# Designing a minibinder against NrdR

The target is the transcriptional repressor NrdR from Treponema denticola: MRCPHCGNCDDKVMESRTLAQGDCIRRRRECLACGYRFTSYEHIEEKPFMVIKKDGRREPFDRKKLEKGIERALEKRPVSLNSIENIVTEIEDQAVLNSGLNKEIETTVLGEMVLSHLYSIDKVAYIRFASVYKQFSNLDEFVNEVKKVRK

The starting binder has 84 residues: GLLEELVDAFIEALSGGNPEAAVKRIKEIRDKIDDKDVKEQINLFLDSFEVYEKLKSKKKAKKKKQAERNMQKAIIFVLEKAQQ

Structure prediction before any mutation:
């Protein structure tokens, strides 16, 4: 962390203390260049964006809800929990970037991100998620998706 | 394999020009399959297809929409089994 006294970025942590029931870590630091002692605080990043539902309602992004949806699509599939966690993290990062200055993302854009990842990972999971998410207007759309993944 | 042929027959029933032949093929495959869970999904598909066909002129029937979802679930189940 940059020293407020000399601007050098090399320091050592002398003490760490948990505050606010684990929501904050206070660290006492010493600059390795000049010896100046300073304090830093770490907080869990709050979820910075809203999801706009199809009916226009807004709700905060919920990583656990996204994770559960992906886990359900991958149920009994040969995909590790670490892979699922990585997919969820990557989608969250993409959603933060897509939310822009307004800090909003449409649920349809988020759903397409999930579909894109599932298509590359497991075709059965892709079809499972697509059948729920897209709410096909007719069976022909579903049949076409099944033909697509079987080729 | 037999499961891949079953998926093809399901698709033909829904999108082909001769759904009666596709249904006949589905029933023939059902008689050759020993897996009880697969047989249950075949029966679910066939029952739902009959409901769907009776209601296909209706635009907003709840039973029609449930029949569509049931057929989709049956196809997905068999796809998963075919990949084991």
């Amino acid at each position: 962390m940059r020293c407020p006294h000399c601007g050098n970025c090399d320091d050592k942590v002398m003490e760490s203390r948990t505050l606010a029931q684990g929501d904050c870590i206070r660290r006492r630091r010493e600059c390795l260049a000049c010896g100046y002692r300073f304090t830093s605080y770490e907080h869990i990043e709050e979820k910075p964006f809203m999801v706009i539902k199809k009916d226009g309602r807004r709700e905060p992004f919920d990583r656990k809800k996204l994770e559960k949806g992906i886990e359900r699509a991958l149920e009994k599939r040969p995909v590790s929990l670490n892979s699922i966690e990585n997919i969820v993290t990557e989608i969250e990062d993409q959603a933060v970037l897509n939310s822009g200055l307004n800090k909003e993302i449409e649920t349809t854009v988020l759903g397409e991100m999930v579909l894109s990842h599932l298509y590359s990972i497991d075709k059965v999971a892709y079809i499972r998620f697509a059948s729920v998410y897209k709410q096909f207007s007719n069976l022909d759309e579903f049949v076409n998706e099944v033909k697509k993944v079987r080729k | 394999g037999l499961l891949e042929e079953l998926v093809d027959a399901f698709i033909e029933a829904l999108s082909g020009g001769n759904p009666e032949a596709a249904v006949k093929r589905i029933k023939e495959i059902r008689d050759k399959i020993d897996d009880k869970d697969v047989k249950e999904q075949i029966n679910l598909f066939l029952d739902s297809f009959e409901v769907y066909e009776k209601l296909k002129s209706k635009k907003k029937a709840k039973k029609k929409k449930q029949a569509e979802r049931n057929m989709q679930k049956a196809i997905i189940f068999v796809l998963e089994k075919a990949q084991q």

The site on the target combines a hydrophobic patch (V124, I127, L139, F142, V143, V146) with basic residues (R77, R128, K147, R150). The binder meets it mainly through helices 1 and 4. All structures and outcomes here are computed predictions, so real binding may differ. Each mutant is compared with its parent, the best design so far.

## 1. E4->Q

What happens when E4->Q removes a charge from binder helix 1? Predicted binding is about the same, and the parent stays. Glutamate makes a backbone hydrogen bond with target R150, and glutamine also hydrogen-bonds to that residue, so the charge seems dispensable here.

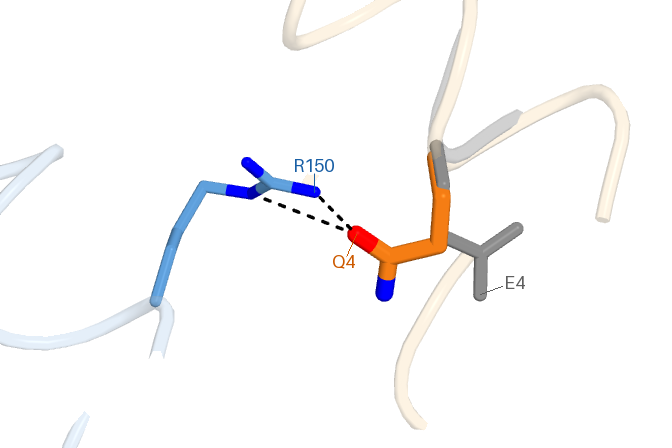
E4->Q beside target R150, with the old side chain gray, the new one orange and the target blue. These views use one predicted model apiece and draw its polar contacts as dashes; a bond that most other predictions lack is treated as absent in the text.

## 2. I11->F

Does an aromatic ring on helix 1, I11->F, make a difference? Little change in binding is expected, so isoleucine remains. Phenylalanine keeps the packing against target V143 and K147 and reaches V146. However, binder L14 and I75 lose touch with target V143 and V146 respectively, which may cancel the gain.

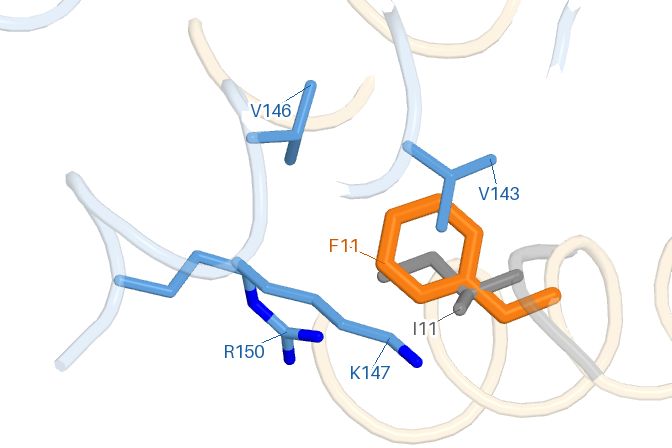
I11->F with target V143, V146, K147 and R150.

## 3. S15->L

How about S15->L, further along helix 1? This mutant is expected to be a weaker binder and is dropped. Serine only grazes target V143 and K147. Leucine may be too bulky or greasy there, but the mutant cannot be placed reliably enough to tell.

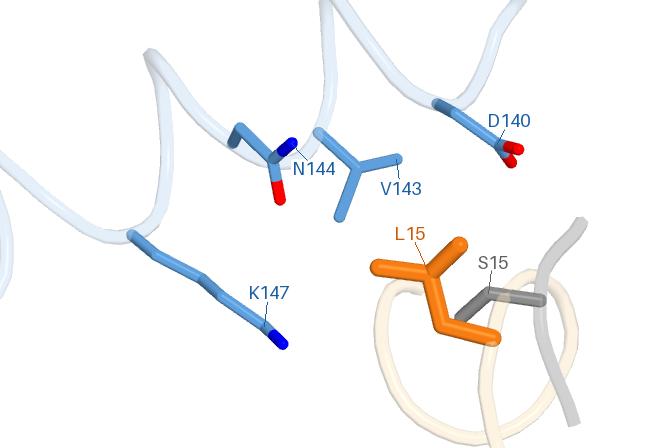
S15->L near target D140, V143, N144 and K147.

## 4. Q72->F

What does Q72->F do on helix 4? The prediction is a weaker binder, so the parent stands. Glutamine lies against target L139 and F142. A ring might seem to suit those neighbors, yet no dependable complex emerges, perhaps because a rigid side chain fits poorly.

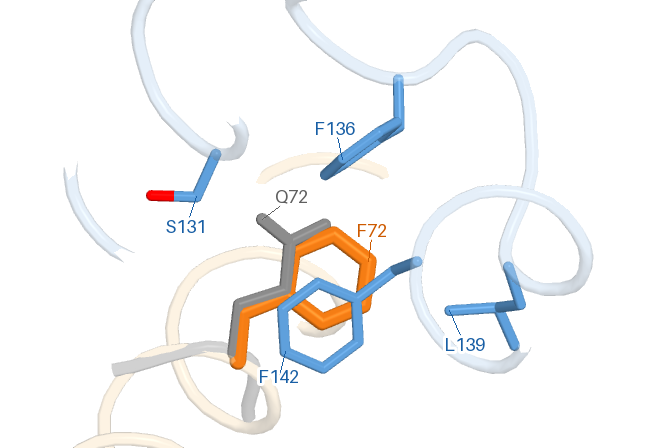
Q72->F with target S131, F136, L139 and F142.

## 5. E80->K

What if E80->K reverses a charge on helix 4? A much weaker binder is expected, and the replacement is discarded. Glutamate forms salt bridges with target R77 and R128 and touches V124. The mutant's position is uncertain, but lysine would plausibly turn that attraction into repulsion.

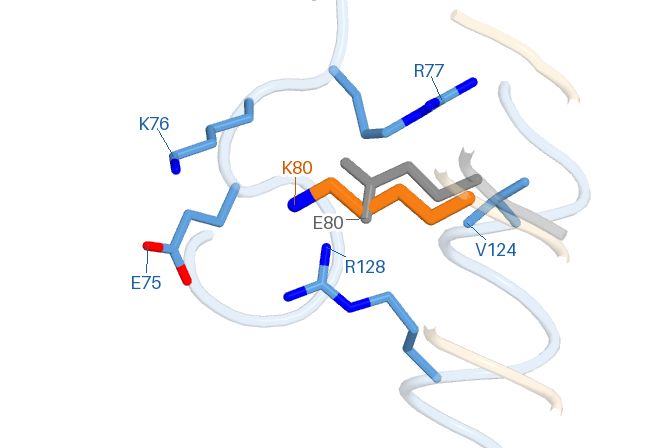
E80->K with target K76, R77, V124 and R128.

## 6. Q72->K

How does lysine fare elsewhere on helix 4, in Q72->K? Expected binding hardly moves, and glutamine stays. Lysine preserves the packing against target L139 and F142, probably through its flexible hydrocarbon stem. Binder E4 meanwhile loses its backbone hydrogen bond with target R150.

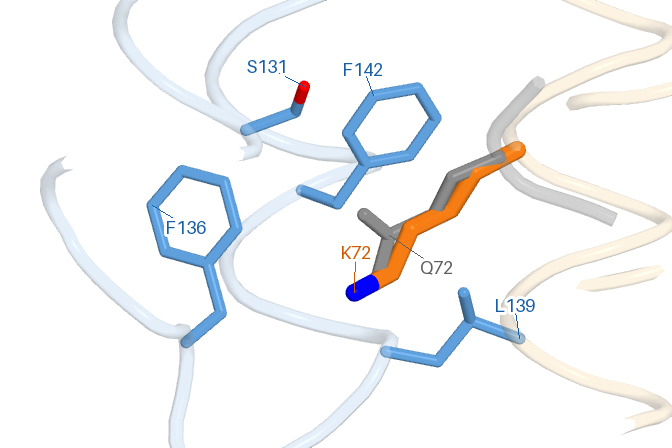
Q72->K with target S131, F136, L139 and F142.

## 7. S15->D + E68->L + E80->K

What comes of combining S15->D + E68->L + E80->K across helices 1 and 4? The mutant is expected to be a far weaker binder and is set aside. In the parent, S15 skims target V143 and K147, E68 touches target L139, and E80 pairs with target R77 and R128. The new contacts are uncertain. E80->K did similar harm alone and could explain the result, leaving its companions unjudged.

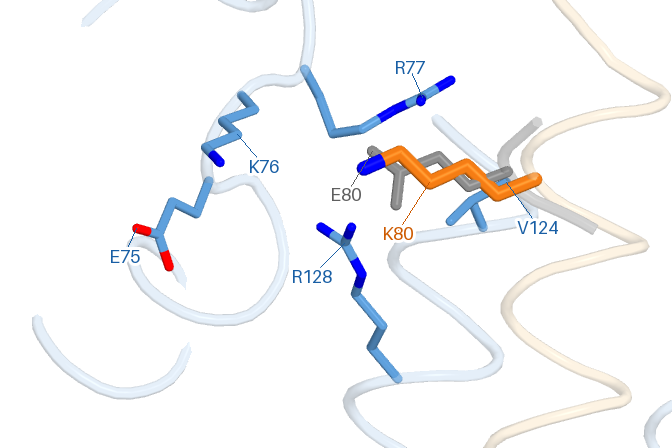
The E80->K replacement with target K76, R77, V124 and R128.

## 8. I75->T

Does a smaller, more polar residue on helix 4, I75->T, matter? Modelled binding is essentially level, so the parent is retained. Threonine keeps isoleucine's contact with target F142 but not V146. Binder L14 gains target F142 while binder Q72 loses target L139, suggesting that the packing redistributes.

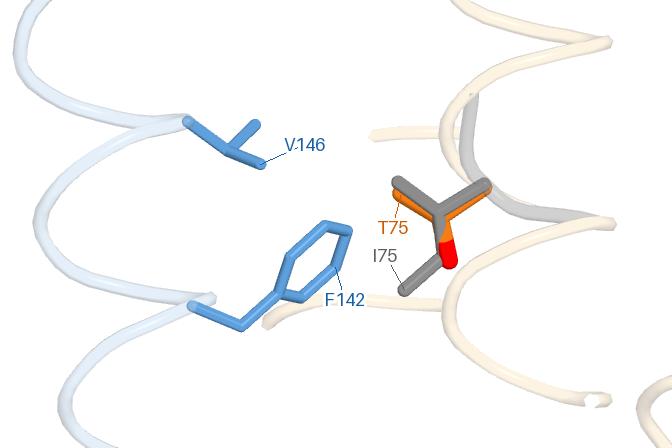
I75->T beside target F142 and V146.

## 9. E68->M

What follows from E68->M on helix 4? This mutant is expected to be a stronger binder and becomes the parent. Glutamate rests against target L139, whereas methionine contacts N138 as well. A flexible, nonpolar chain probably suits the leucine better than a charge does, even though binder Q72 loses its own contact with that residue.

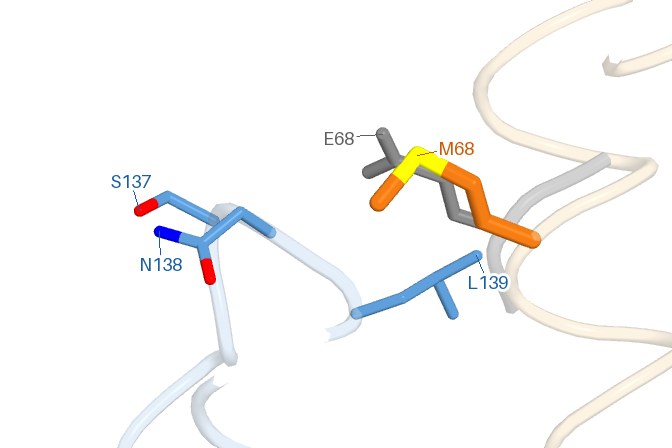
E68->M with target S137, N138 and L139.

## 10. E4->D

What if E4->D shortens an acid on helix 1? Predicted strength is much the same, and E4 stays. Aspartate retains the backbone hydrogen bond with target R150 and adds a salt bridge to it. The contacts do not explain why this brings no gain.

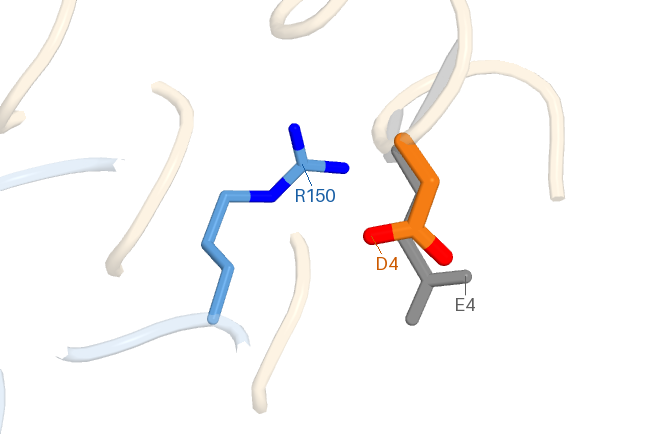
E4->D beside target R150.

## 11. Q72->H + L79->A + E80->W

How does helix 4 respond to Q72->H + L79->A + E80->W? The expectation is a far weaker binder, and none is kept. In the parent, Q72 touches target F142, L79 touches target R150, and E80 bridges to target R77 and R128. The mutant has no trustworthy placement. Losing the acid is a likely contributor, but the effects cannot be separated.

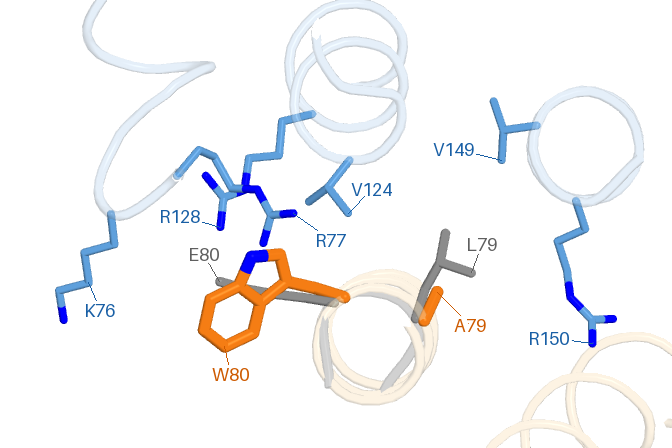
L79->A + E80->W laid onto the parent's pose, near target R77, V124, R128 and R150.

## 12. I11->W

And tryptophan on helix 1, I11->W? It is expected to make a much weaker binder, so the parent stands. Isoleucine lies against target K147, while tryptophan's contacts cannot be established. Since phenylalanine is tolerated, the larger double ring may exceed the available room.

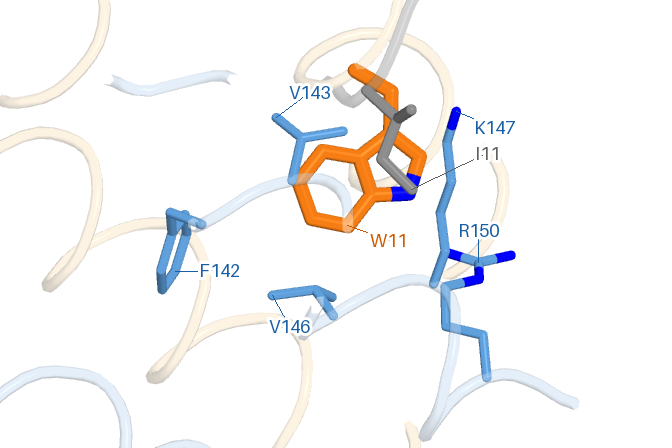
I11->W with target F142, V143, V146, K147 and R150.

## 13. L14->V

What does trimming a helix 1 side chain with L14->V do? A stronger binder is expected, and this becomes the parent, carrying M68 along. Valine touches target L139 and V143 just as leucine does. Elsewhere, binder E4 gains a salt bridge to target R150, binder I11 reaches target V143, and binder Y52 hydrogen-bonds to the backbone of target L139. The smaller residue may let the surfaces settle together.

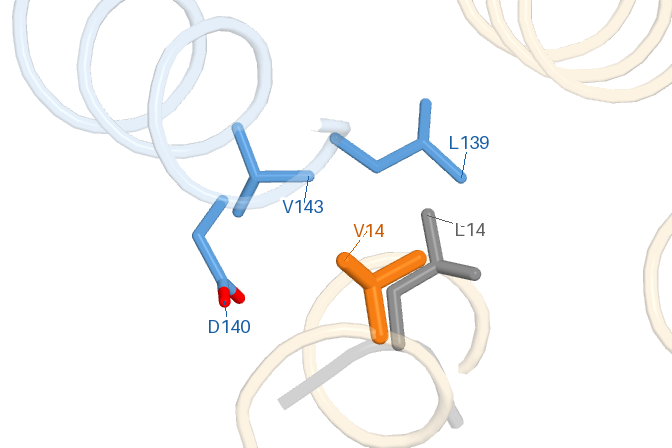
L14->V with target L139, D140 and V143.

## 14. S15->D

What does S15->D on helix 1 do by itself? Binding is predicted to be about equal, so serine remains. In this parent serine hydrogen-bonds to target K147, and aspartate makes a salt bridge instead. Binder E80 gains contact with target V124, but binder E4 loses its salt bridge to target R150 and binder I76 its packing against target R128. These changes may balance.

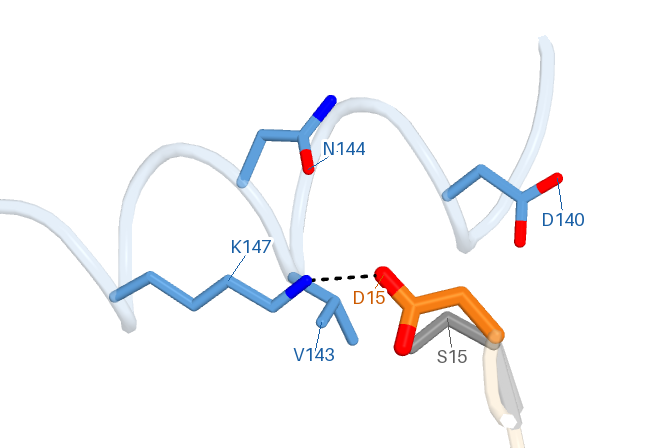
S15->D near target D140, V143, N144 and K147.

## 15. E80->L

How does a neutral replacement on helix 4, E80->L, compare? It is expected to give a weaker binder and is not adopted. Leucine leans on target R77 but cannot reproduce glutamate's salt bridges to R77 and R128. Binder Y52 also loses its hydrogen bond to target L139. The penalty is milder than with lysine, consistent with losing attraction without adding repulsion.

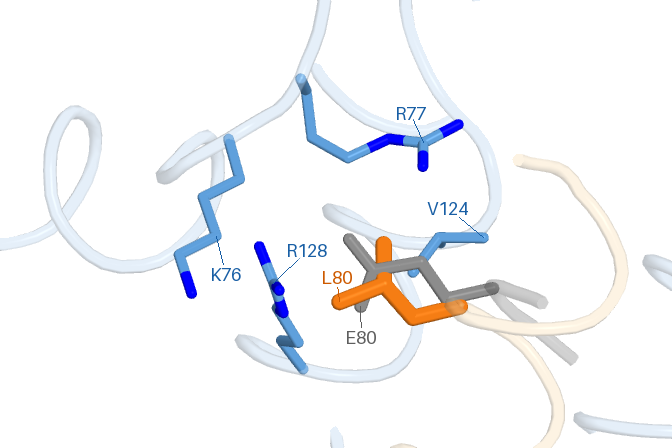
E80->L with target K76, R77, V124 and R128.

## 16. V14->R + S15->W + Q72->I

Where does V14->R + S15->W + Q72->I, on helices 1 and 4, lead? The mutant is expected to be a far weaker binder and is dropped. The parent's V14 meets target L139 and V143, its S15 bonds to target K147, and its Q72 touches target F142. No reliable arrangement emerges for the mutant. Arginine against a hydrophobic patch or crowding by tryptophan could be responsible, though no replacement is isolated.

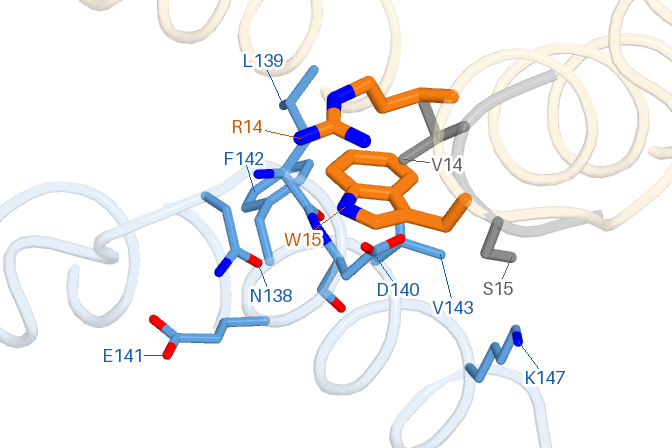
V14->R + S15->W laid onto the parent's pose, near target L139, D140, V143 and K147.

## 17. V7->I + I11->E + L55->Y

What about V7->I + I11->E + L55->Y, on helices 1 and 3? Together they are expected to make a stronger binder, and all are kept. Binder I7 touches target R150 as valine does. Binder E11 preserves isoleucine's packing against target V143 and K147 and adds a salt bridge to R150, while binder E80 gains target V124. Binder position 55 makes no consistent target contact before or after. The new bridge is a plausible cause, but the credit belongs to the set.

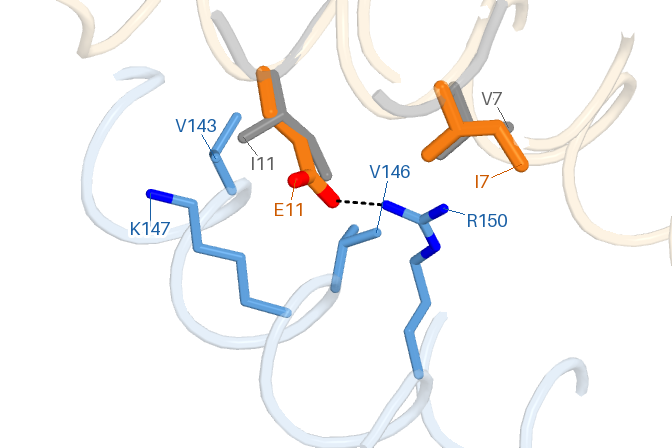
V7->I + I11->E with target V143, V146, K147 and R150.

## What the predictions favor

The best design overall is: GLLEELIDAFEEAVSGGNPEAAVKRIKEIRDKIDDKDVKEQINLFLDSFEVYEKYKSKKKAKKKKQAMRNMQKAIIFVLEKAQQ

It carries V7->I + I11->E + L14->V + L55->Y + E68->M, has a confidently modelled interface, and is expected to be a far stronger binder than the start.

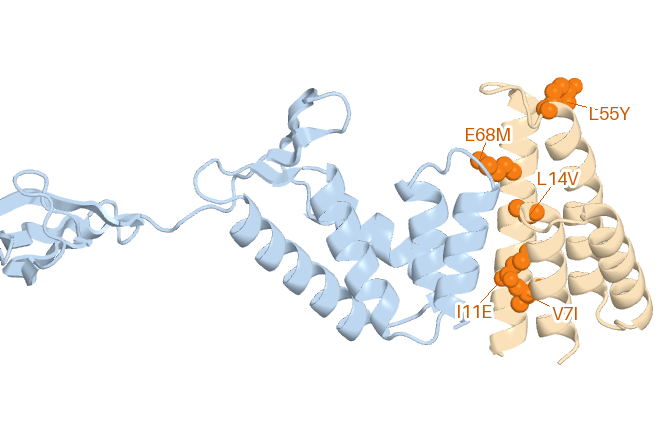
The final complex, with the target pale blue, the binder pale orange and side chains that differ from the start as orange spheres.

The predictions favor moderately sized nonpolar side chains over the hydrophobic patch. Binder V14, Y52, M68 and M71 gather around target L139, while binder I75 and I76 cover target F142. Binder position 75 tolerates threonine, and position 72 accepts flexible glutamine or lysine.

They also favor acids facing the target's arginines. The clearest case is binder E80, paired with target R77 and R128. Binder E4, D8 and E11 engage target R150, although the charge at position 4 appears optional and E11 is tested only in combination. Near target K147, binder position 15 suits a small polar residue such as serine or aspartate.

The binder replacements to avoid, by these predictions, are lysine or leucine at 80, tryptophan at 11, leucine at 15 and phenylalanine at 72.